# Designing a minibinder for a YbjN domain-containing protein from Nocardioides

Target sequence: MKELDTVRAYLVDNEIEHQETSREGVDGASFSLTLPGEKKLQTPVRLDVGPHSLGVHAFVCRNPDENHARVYRWLLERNLRMYAVSFAVDHAGDIYLEARLPLASVSADELDRILGSVLANADESFNAILELGFASSIRKEWEWRISRGESTRNLEAFRGWLES

Starting binder: NKIKKLKRKVRKKMLEFLKRREEIVKELEEGEIDEEEFEEKMDELRKEVDDYVDEVVDKNPDYDSVDNMVPNMSLYLLFMLNYFYYLR

All structures and binding effects described here are computed, not measured.

## Trial 1

Is the binder improved by p.Pro71Ser/p.Tyr85Glu? It appears not; predicted binding is about the same.

In the binder's third helix, Pro71 rests against target Arg153, whereas the serine only grazes Arg153 and Asn154. Binder Tyr85, in the C-terminal loop, has no lasting contact, and the glutamate merely brushes target Ser137 and Lys140. Little seems to be at stake, and the starting binder remains the parent sequence.

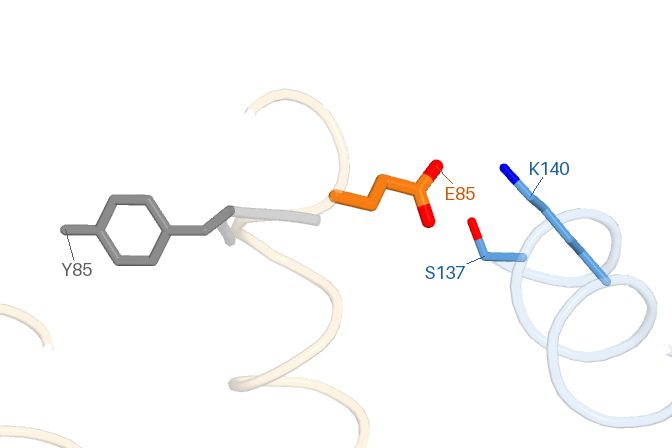
The p.Tyr85Glu site near target Ser137 and Lys140, with the old binder laid onto the new pose, the old side chain gray, the new one orange and target residues blue. These views use one predicted model apiece and draw its polar contacts as dashes; some don't hold up in repeat predictions, and the text doesn't count them.

## Trial 2

What is the expected binding outcome of p.Asp58Gln/p.Tyr76Glu/p.Leu87Arg? Probably diminished binding.

Binder Tyr76, in helix 3, lies against target Lys40, Leu41, Gln42 and Phe126. Glutamate pairs with Lys40 and still touches Phe126, but lacks the ring's broad surface. In helix 2, neutral Gln58 gives up the aspartate's salt bridge to target Arg153. Either loss could matter; binder position 87 has no steady contact before or after. The edits are dropped.

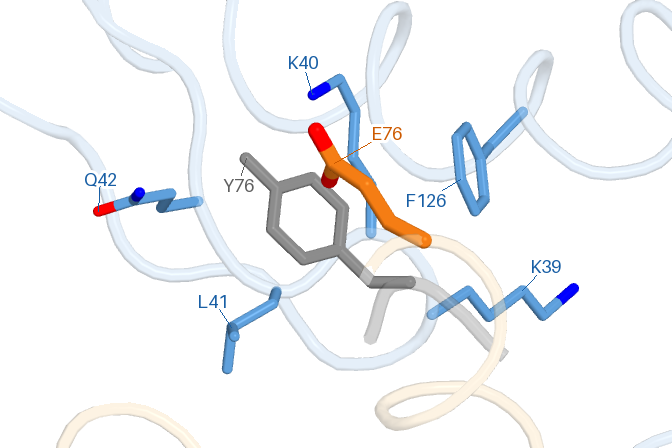
The p.Tyr76Glu site with target Lys40, Leu41, Gln42 and Phe126.

## Trial 3

Is p.Asp50Trp/p.Asp54Leu worth synthesizing for tighter binding? No, it is predicted to bind far worse.

In binder helix 2, Asp50 forms a salt bridge with target Arg145, while Asp54 pairs with Arg153 and hydrogen-bonds to Ser151. Hydrophobic side chains can do neither, which may explain the result, though the variant has no reliable pose to inspect. Both aspartates stay.

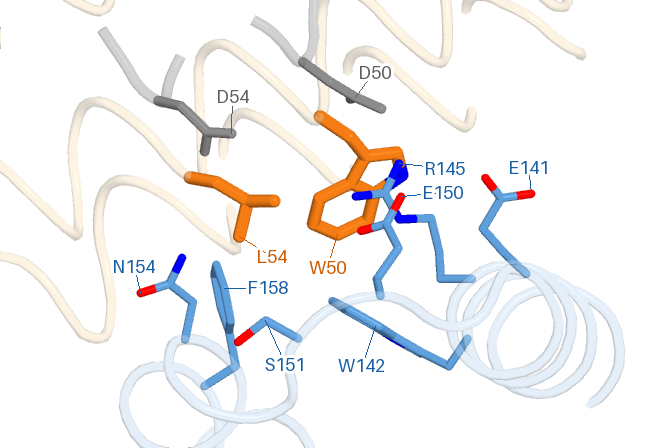
The p.Asp50Trp/p.Asp54Leu sites with target Arg145, Glu150, Ser151 and Asn154.

## Trial 4

How does p.Asp58His/p.Ser74Arg affect the thermodynamic favourability of binding? It is predicted to fall sharply.

Histidine replaces the binder's acidic partner for target Arg153. Binder Ser74, in helix 3, only skims target Asn154, and a long, positive arginine may be hard to fit there. Without a trustworthy pose, both explanations remain tentative. The parent sequence stands.

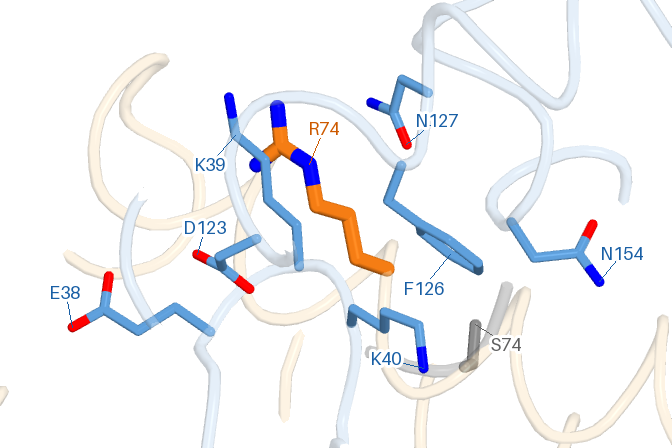
The p.Ser74Arg site, with the variant laid onto the earlier pose, and target Lys39, Phe126, Asn127 and Asn154.

## Trial 5

Is the binder improved by p.Asp54Ser/p.Leu75Gln/p.Arg88Leu? It appears not; predicted binding worsens greatly.

Binder Ser54 loses the aspartate's bonds to target Ser151 and Arg153. In helix 3, Leu75 meets hydrophobic target Leu130 and Phe158; glutamine keeps Phe158 and hydrogen-bonds to Asn127, but leaves Leu130. At the binder's C-terminus, leucine gives up Arg88's salt bridge to target Glu141 and its packing on Trp144. These losses cannot be separated, and no edit is kept.

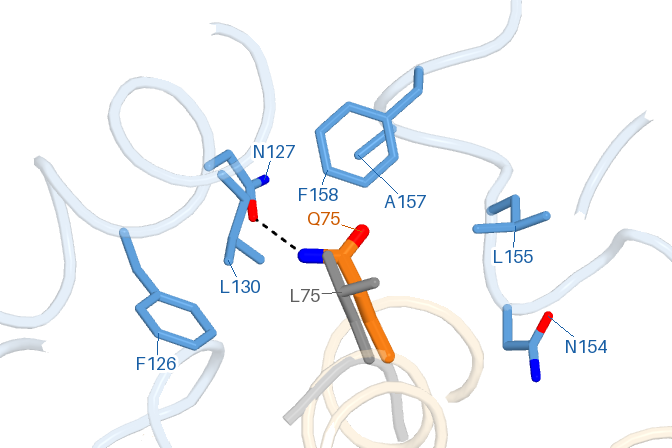
The p.Leu75Gln site with target Asn127, Leu130 and Phe158.

## Trial 6

What is the expected binding outcome of p.Met69Phe/p.Asn82Pro/p.Tyr85Glu? Probably improved binding.

Binder Phe69, in helix 3, leans on target Glu38 as methionine did. In the binder's loop, Asn82 only grazes target Glu141, whereas proline sits against Arg62 and may stiffen the backbone usefully. Glu85 finds no lasting partner. Elsewhere, binder Arg11 and Arg46 gain salt bridges to target Glu38 and Glu141, respectively. No edit earns the credit alone, and all three enter the parent sequence.

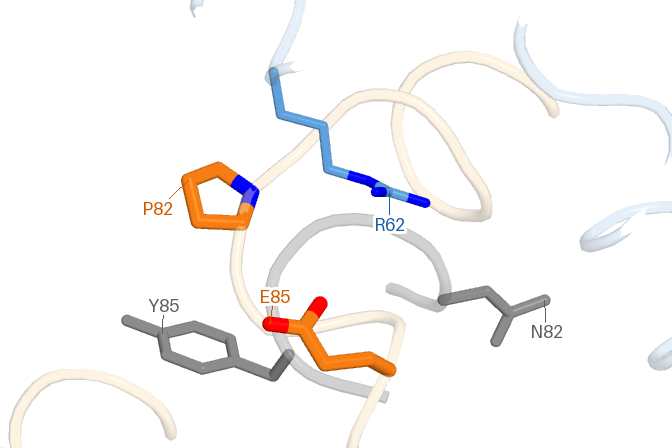
The p.Asn82Pro and p.Tyr85Glu sites with target Arg62, the old binder laid onto the new pose.

## Trial 7

Is p.Met73Gln/p.Leu75Ala/p.Met80Ala worth synthesizing for tighter binding? No, the expected binding is much weaker.

Binder Met73, in helix 3, lies along target Glu38, Lys39 and Leu41; glutamine keeps Leu41 but otherwise turns to backbone hydrogen bonds. Binder Leu75 and loop residue Met80 cover the target's hydrophobic patch around Phe126 and Leu130. The alanines largely uncover it, and Met80's backbone bond to target Arg62 disappears. Losing so much nonpolar contact at once is a plausible cause. The edits are discarded.

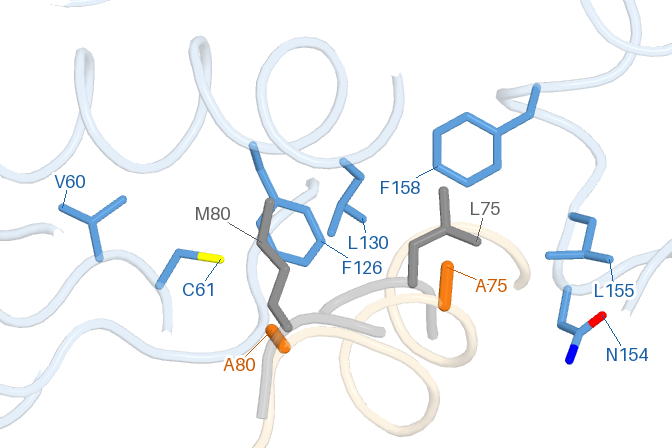
The p.Leu75Ala/p.Met80Ala sites with target Cys61, Phe126, Leu130 and Phe158.

## Trial 8

How does p.Asp58Tyr/p.Met80Leu/p.Phe84Asp affect the thermodynamic favourability of binding? It drops steeply in the prediction.

Tyrosine cannot form binder Asp58's salt bridge with target Arg153. Branched leucine may fit the hydrophobic patch differently from flexible Met80, and aspartate removes the loop's Phe84 ring from target Arg62 and Ser137. No dependable pose emerges to distinguish these possibilities, and the parent sequence is retained.

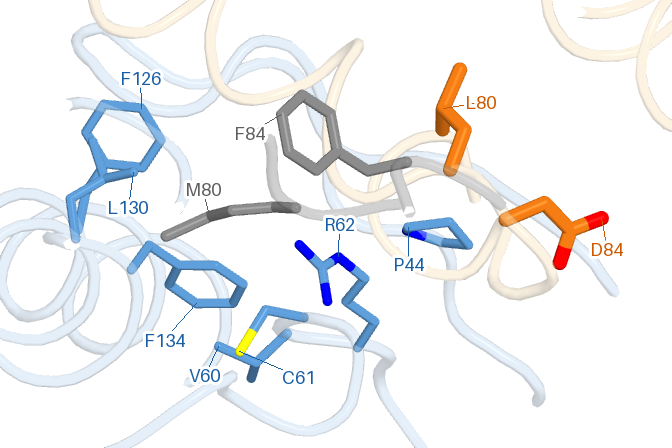
The p.Met80Leu/p.Phe84Asp sites, with the variant laid onto the earlier pose, and target Cys61, Arg62, Phe126 and Leu130.

## Trial 9

Is the binder improved by p.Arg46Lys/p.Pro71Ala? It appears so; predicted binding strengthens.

In helix 2, binder Arg46 pairs with target Glu141 and Glu150 but lies near positive Arg145 and Arg148. Lysine keeps the Glu141 bridge and the Arg145 neighbour, shedding the others, which may ease repulsion. Binder Ala71 touches target Asn154 as proline did, and generally suits a helix better. Binder Leu18 and Leu77 also gain contact with target Leu41. Both edits join the parent sequence, their separate effects unknown.

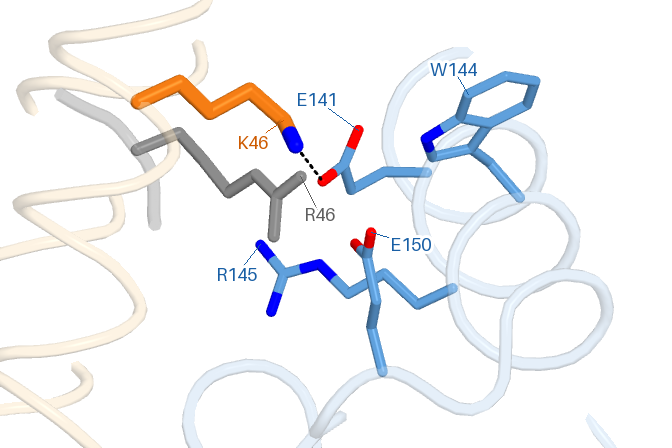
The p.Arg46Lys site with target Glu141, Trp144, Arg145 and Glu150.

## Trial 10

What is the expected binding outcome of p.Asp67Glu/p.Tyr76Lys/p.Leu81Val? Probably greatly diminished binding.

Binder Tyr76 now spans target Lys40, Leu41, Gln42 and Phe59; lysine holds none of them and could be repelled by Lys40. In the loop, binder Leu81 rests on target Phe59 and makes a backbone hydrogen bond to Arg62, and valine loses both. Binder Glu67, in helix 3, only brushes target Arg153. The pose shifts, perhaps because the packing around Phe59 is gone. Nothing is carried forward.

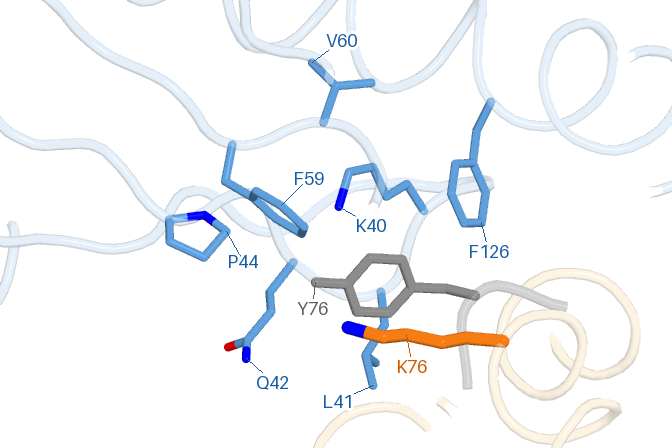
The p.Tyr76Lys site with target Lys40, Leu41, Gln42 and Phe59.

## Trial 11

Is p.Asp67Glu/p.Leu81Met worth synthesizing for tighter binding? No, it is predicted to bind worse.

Binder position 67 has no steady contact with either acid, making position 81 the likelier cause. Methionine, although hydrophobic, loses leucine's hold on target Phe59 and Arg62, and binder Phe84 leaves target Arg62 and Ser137. Shape seems to matter here as well as hydrophobicity. Both edits are set aside.

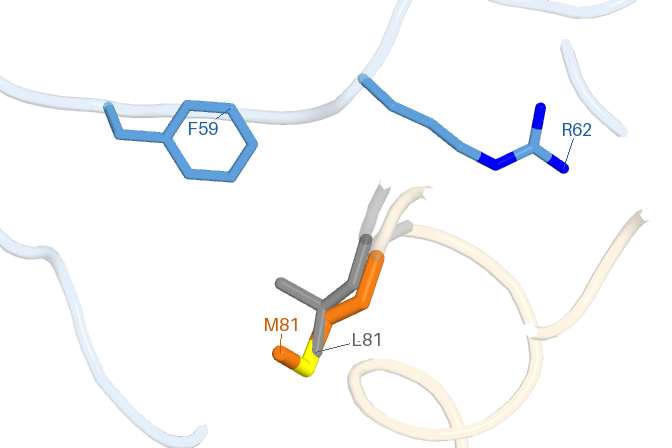
The p.Leu81Met site with target Phe59 and Arg62.

## Trial 12

How does p.Asn1Ser/p.Ala71Ser affect the thermodynamic favourability of binding? It is essentially unaffected in the prediction.

The binder's first residue makes no lasting contact in either form. Binder Ser71 sits against target Asn154 just as alanine does, suggesting that either small side chain fits. The parent sequence is unchanged.

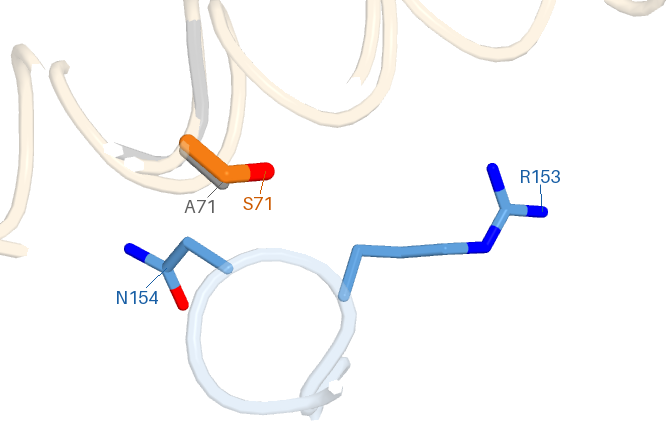
The p.Ala71Ser site with target Arg153 and Asn154.

## Trial 13

Is the binder improved by p.Leu75Ala/p.Met80Ala? It appears not; predicted binding hardly changes.

Both binder alanines lose target Leu130, and Ala80 also loses Cys61 and Ile129. Yet both still touch Phe126, Ala75 retains Phe158, and the backbone bond from position 80 to target Arg62 survives. These side chains seem less essential than their contacts suggest. That points to p.Met73Gln, alone or in combination, as the problem in trial 7, although the parent sequence differed then. The alanines are not adopted.

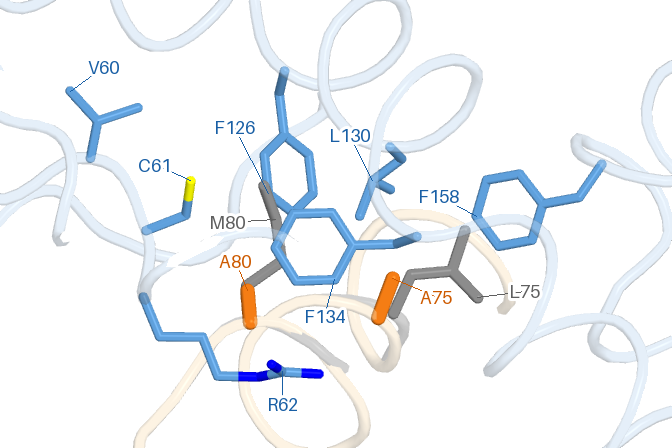
The p.Leu75Ala/p.Met80Ala sites with target Arg62, Phe126, Leu130 and Phe158.

## Trial 14

What is the expected binding outcome of p.Lys7Asn/p.Phe84Glu? Probably unchanged binding.

In helix 1, binder Asn7 gives up lysine's salt bridge to target Glu38. Binder Glu84 loses the ring's contacts with target Arg62 and Ser137, while binder Pro82 settles against Arg62. The lost contacts appear dispensable, and an acid at 84 seems unlikely to explain trial 8 by itself. The parent sequence stays.

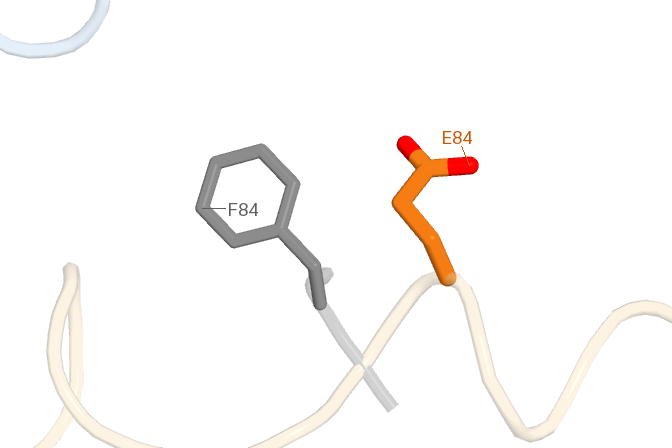
The p.Phe84Glu site, with the old binder laid onto the new pose and no target residue close enough to draw.

## Trial 15

Is p.Leu15Ile/p.Leu18Glu worth synthesizing for tighter binding? No, weaker binding is expected.

Both leucines, in binder helix 1, lie against target Leu41. Isoleucine preserves that contact, while Glu18 swaps packing on Leu41 and Gln42 for a hydrogen bond to Gln42. Binder Tyr76 also loses Gln42. A charge probably suits this nonpolar cluster poorly, though isoleucine's share is untested. The leucines remain.

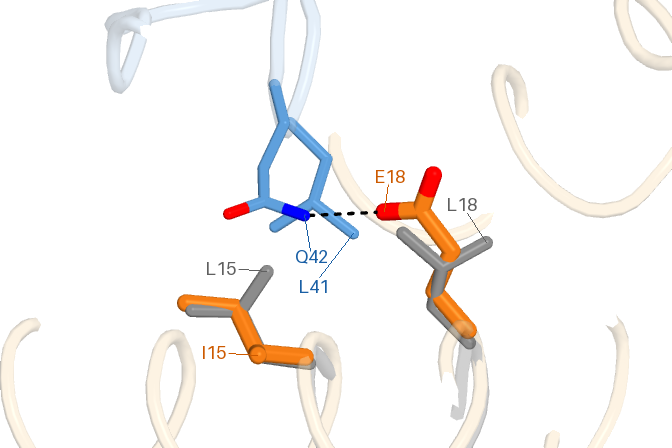
The p.Leu15Ile/p.Leu18Glu sites with target Leu41 and Gln42.

## Trial 16

How does p.Leu18Ile/p.Val53Thr/p.Tyr76Ala affect the thermodynamic favourability of binding? It is predicted to go down by a wide margin.

Binder Ile18 keeps target Leu41 but loses Gln42, and in helix 2, polar Thr53 loses valine's contact with target Asn154. Binder Ala76 touches target Phe126 but abandons the whole surface that tyrosine covers. As with glutamate and lysine, the missing ring is a likely contributor, though it is never replaced alone. The edits are rejected.

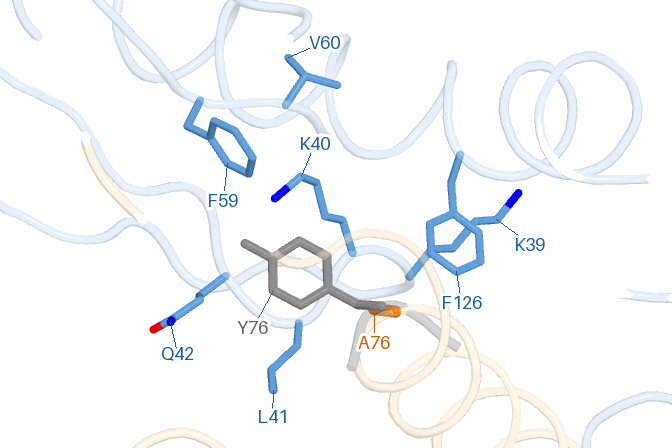
The p.Tyr76Ala site with target Lys40, Leu41, Gln42, Phe59 and Phe126.

## Trial 17

Is the binder improved by p.Met80Ala/p.Leu81Arg? It appears not; predicted binding worsens.

Binder Arg81 forms a salt bridge with target Asp65 in place of leucine's contacts with Phe59 and Arg62. The pose shifts, and binder Ala80 has no steady contact. Since alanine at 80 is tolerated in trial 13, the arginine is the stronger suspect, perhaps drawing the loop out of place. The parent sequence is kept.

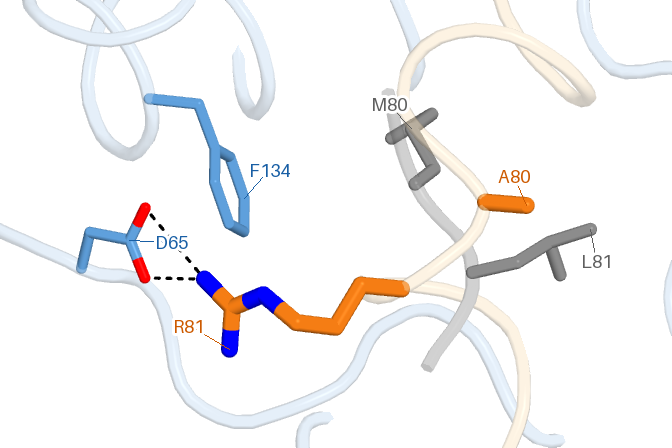
The p.Met80Ala/p.Leu81Arg sites with target Asp65 and Phe134, the old binder laid onto the new pose.

## Trial 18

What is the expected binding outcome of p.Ser74Glu/p.Leu81Ala? Probably diminished binding.

Binder Glu74 keeps serine's hydrogen bond to target Asn154 and adds a salt bridge to Arg145, but binder Asp50 and Val53 lose Asn154. Binder Ala81 leaves target Phe59 and scarcely reaches Arg62. Either crowding at Asn154 or the missing leucine could outweigh the new bridge. Neither edit is kept.

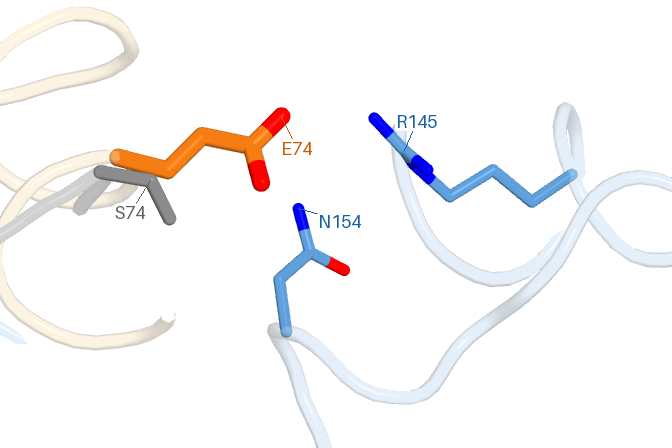
The p.Ser74Glu site with target Arg145 and Asn154.

## The resulting binder

The best design comes from trial 9 and carries p.Arg46Lys/p.Met69Phe/p.Pro71Ala/p.Asn82Pro/p.Tyr85Glu. It is predicted to bind better than the starting binder, with a confidently modelled interface.

Final sequence: NKIKKLKRKVRKKMLEFLKRREEIVKELEEGEIDEEEFEEKMDELKKEVDDYVDEVVDKNPDYDSVDNFVANMSLYLLFMLPYFEYLR

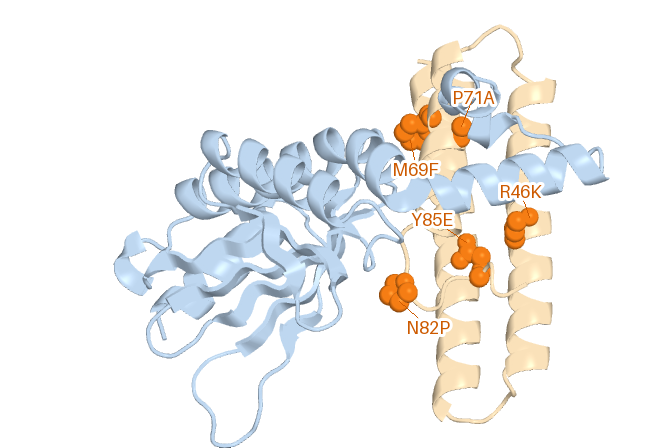
The whole final complex, with the target pale blue, the binder pale orange and side chains that differ from the start as orange spheres.

## What this target wants from a binder

The predictions favor nonpolar cover for target Leu41 and Phe59. Binder Met14, Leu15, Leu18, Met73 and Leu77 gather around Leu41, Tyr76 spans both residues, and Leu81 meets Phe59 while its backbone bonds to Arg62. Every variant replacing Tyr76 or Leu81 fares worse, though always with accompanying edits. Binder Leu75, Phe79 and Met80 cover the patch around target Phe126 and Leu130, where alanines at 75 and 80 can be tolerated.

On the polar side, the predictions favor binder Lys46 opposite target Glu141, aspartates at 50 and 54 near Arg145 and Ser151, and small residues at 71 and 74 beside Asn154. Keeping Asp58 is prudent, although the final model shows no steady contact for it. Binder Phe69 and Pro82 are favored as part of a group, while positions 1, 7, 84 and 85 appear more permissive.

The predictions disfavor stripping the acids from helix 2, putting polar side chains into the cluster around target Leu41, and trading the packing of binder Tyr76 or Leu81 for a salt bridge.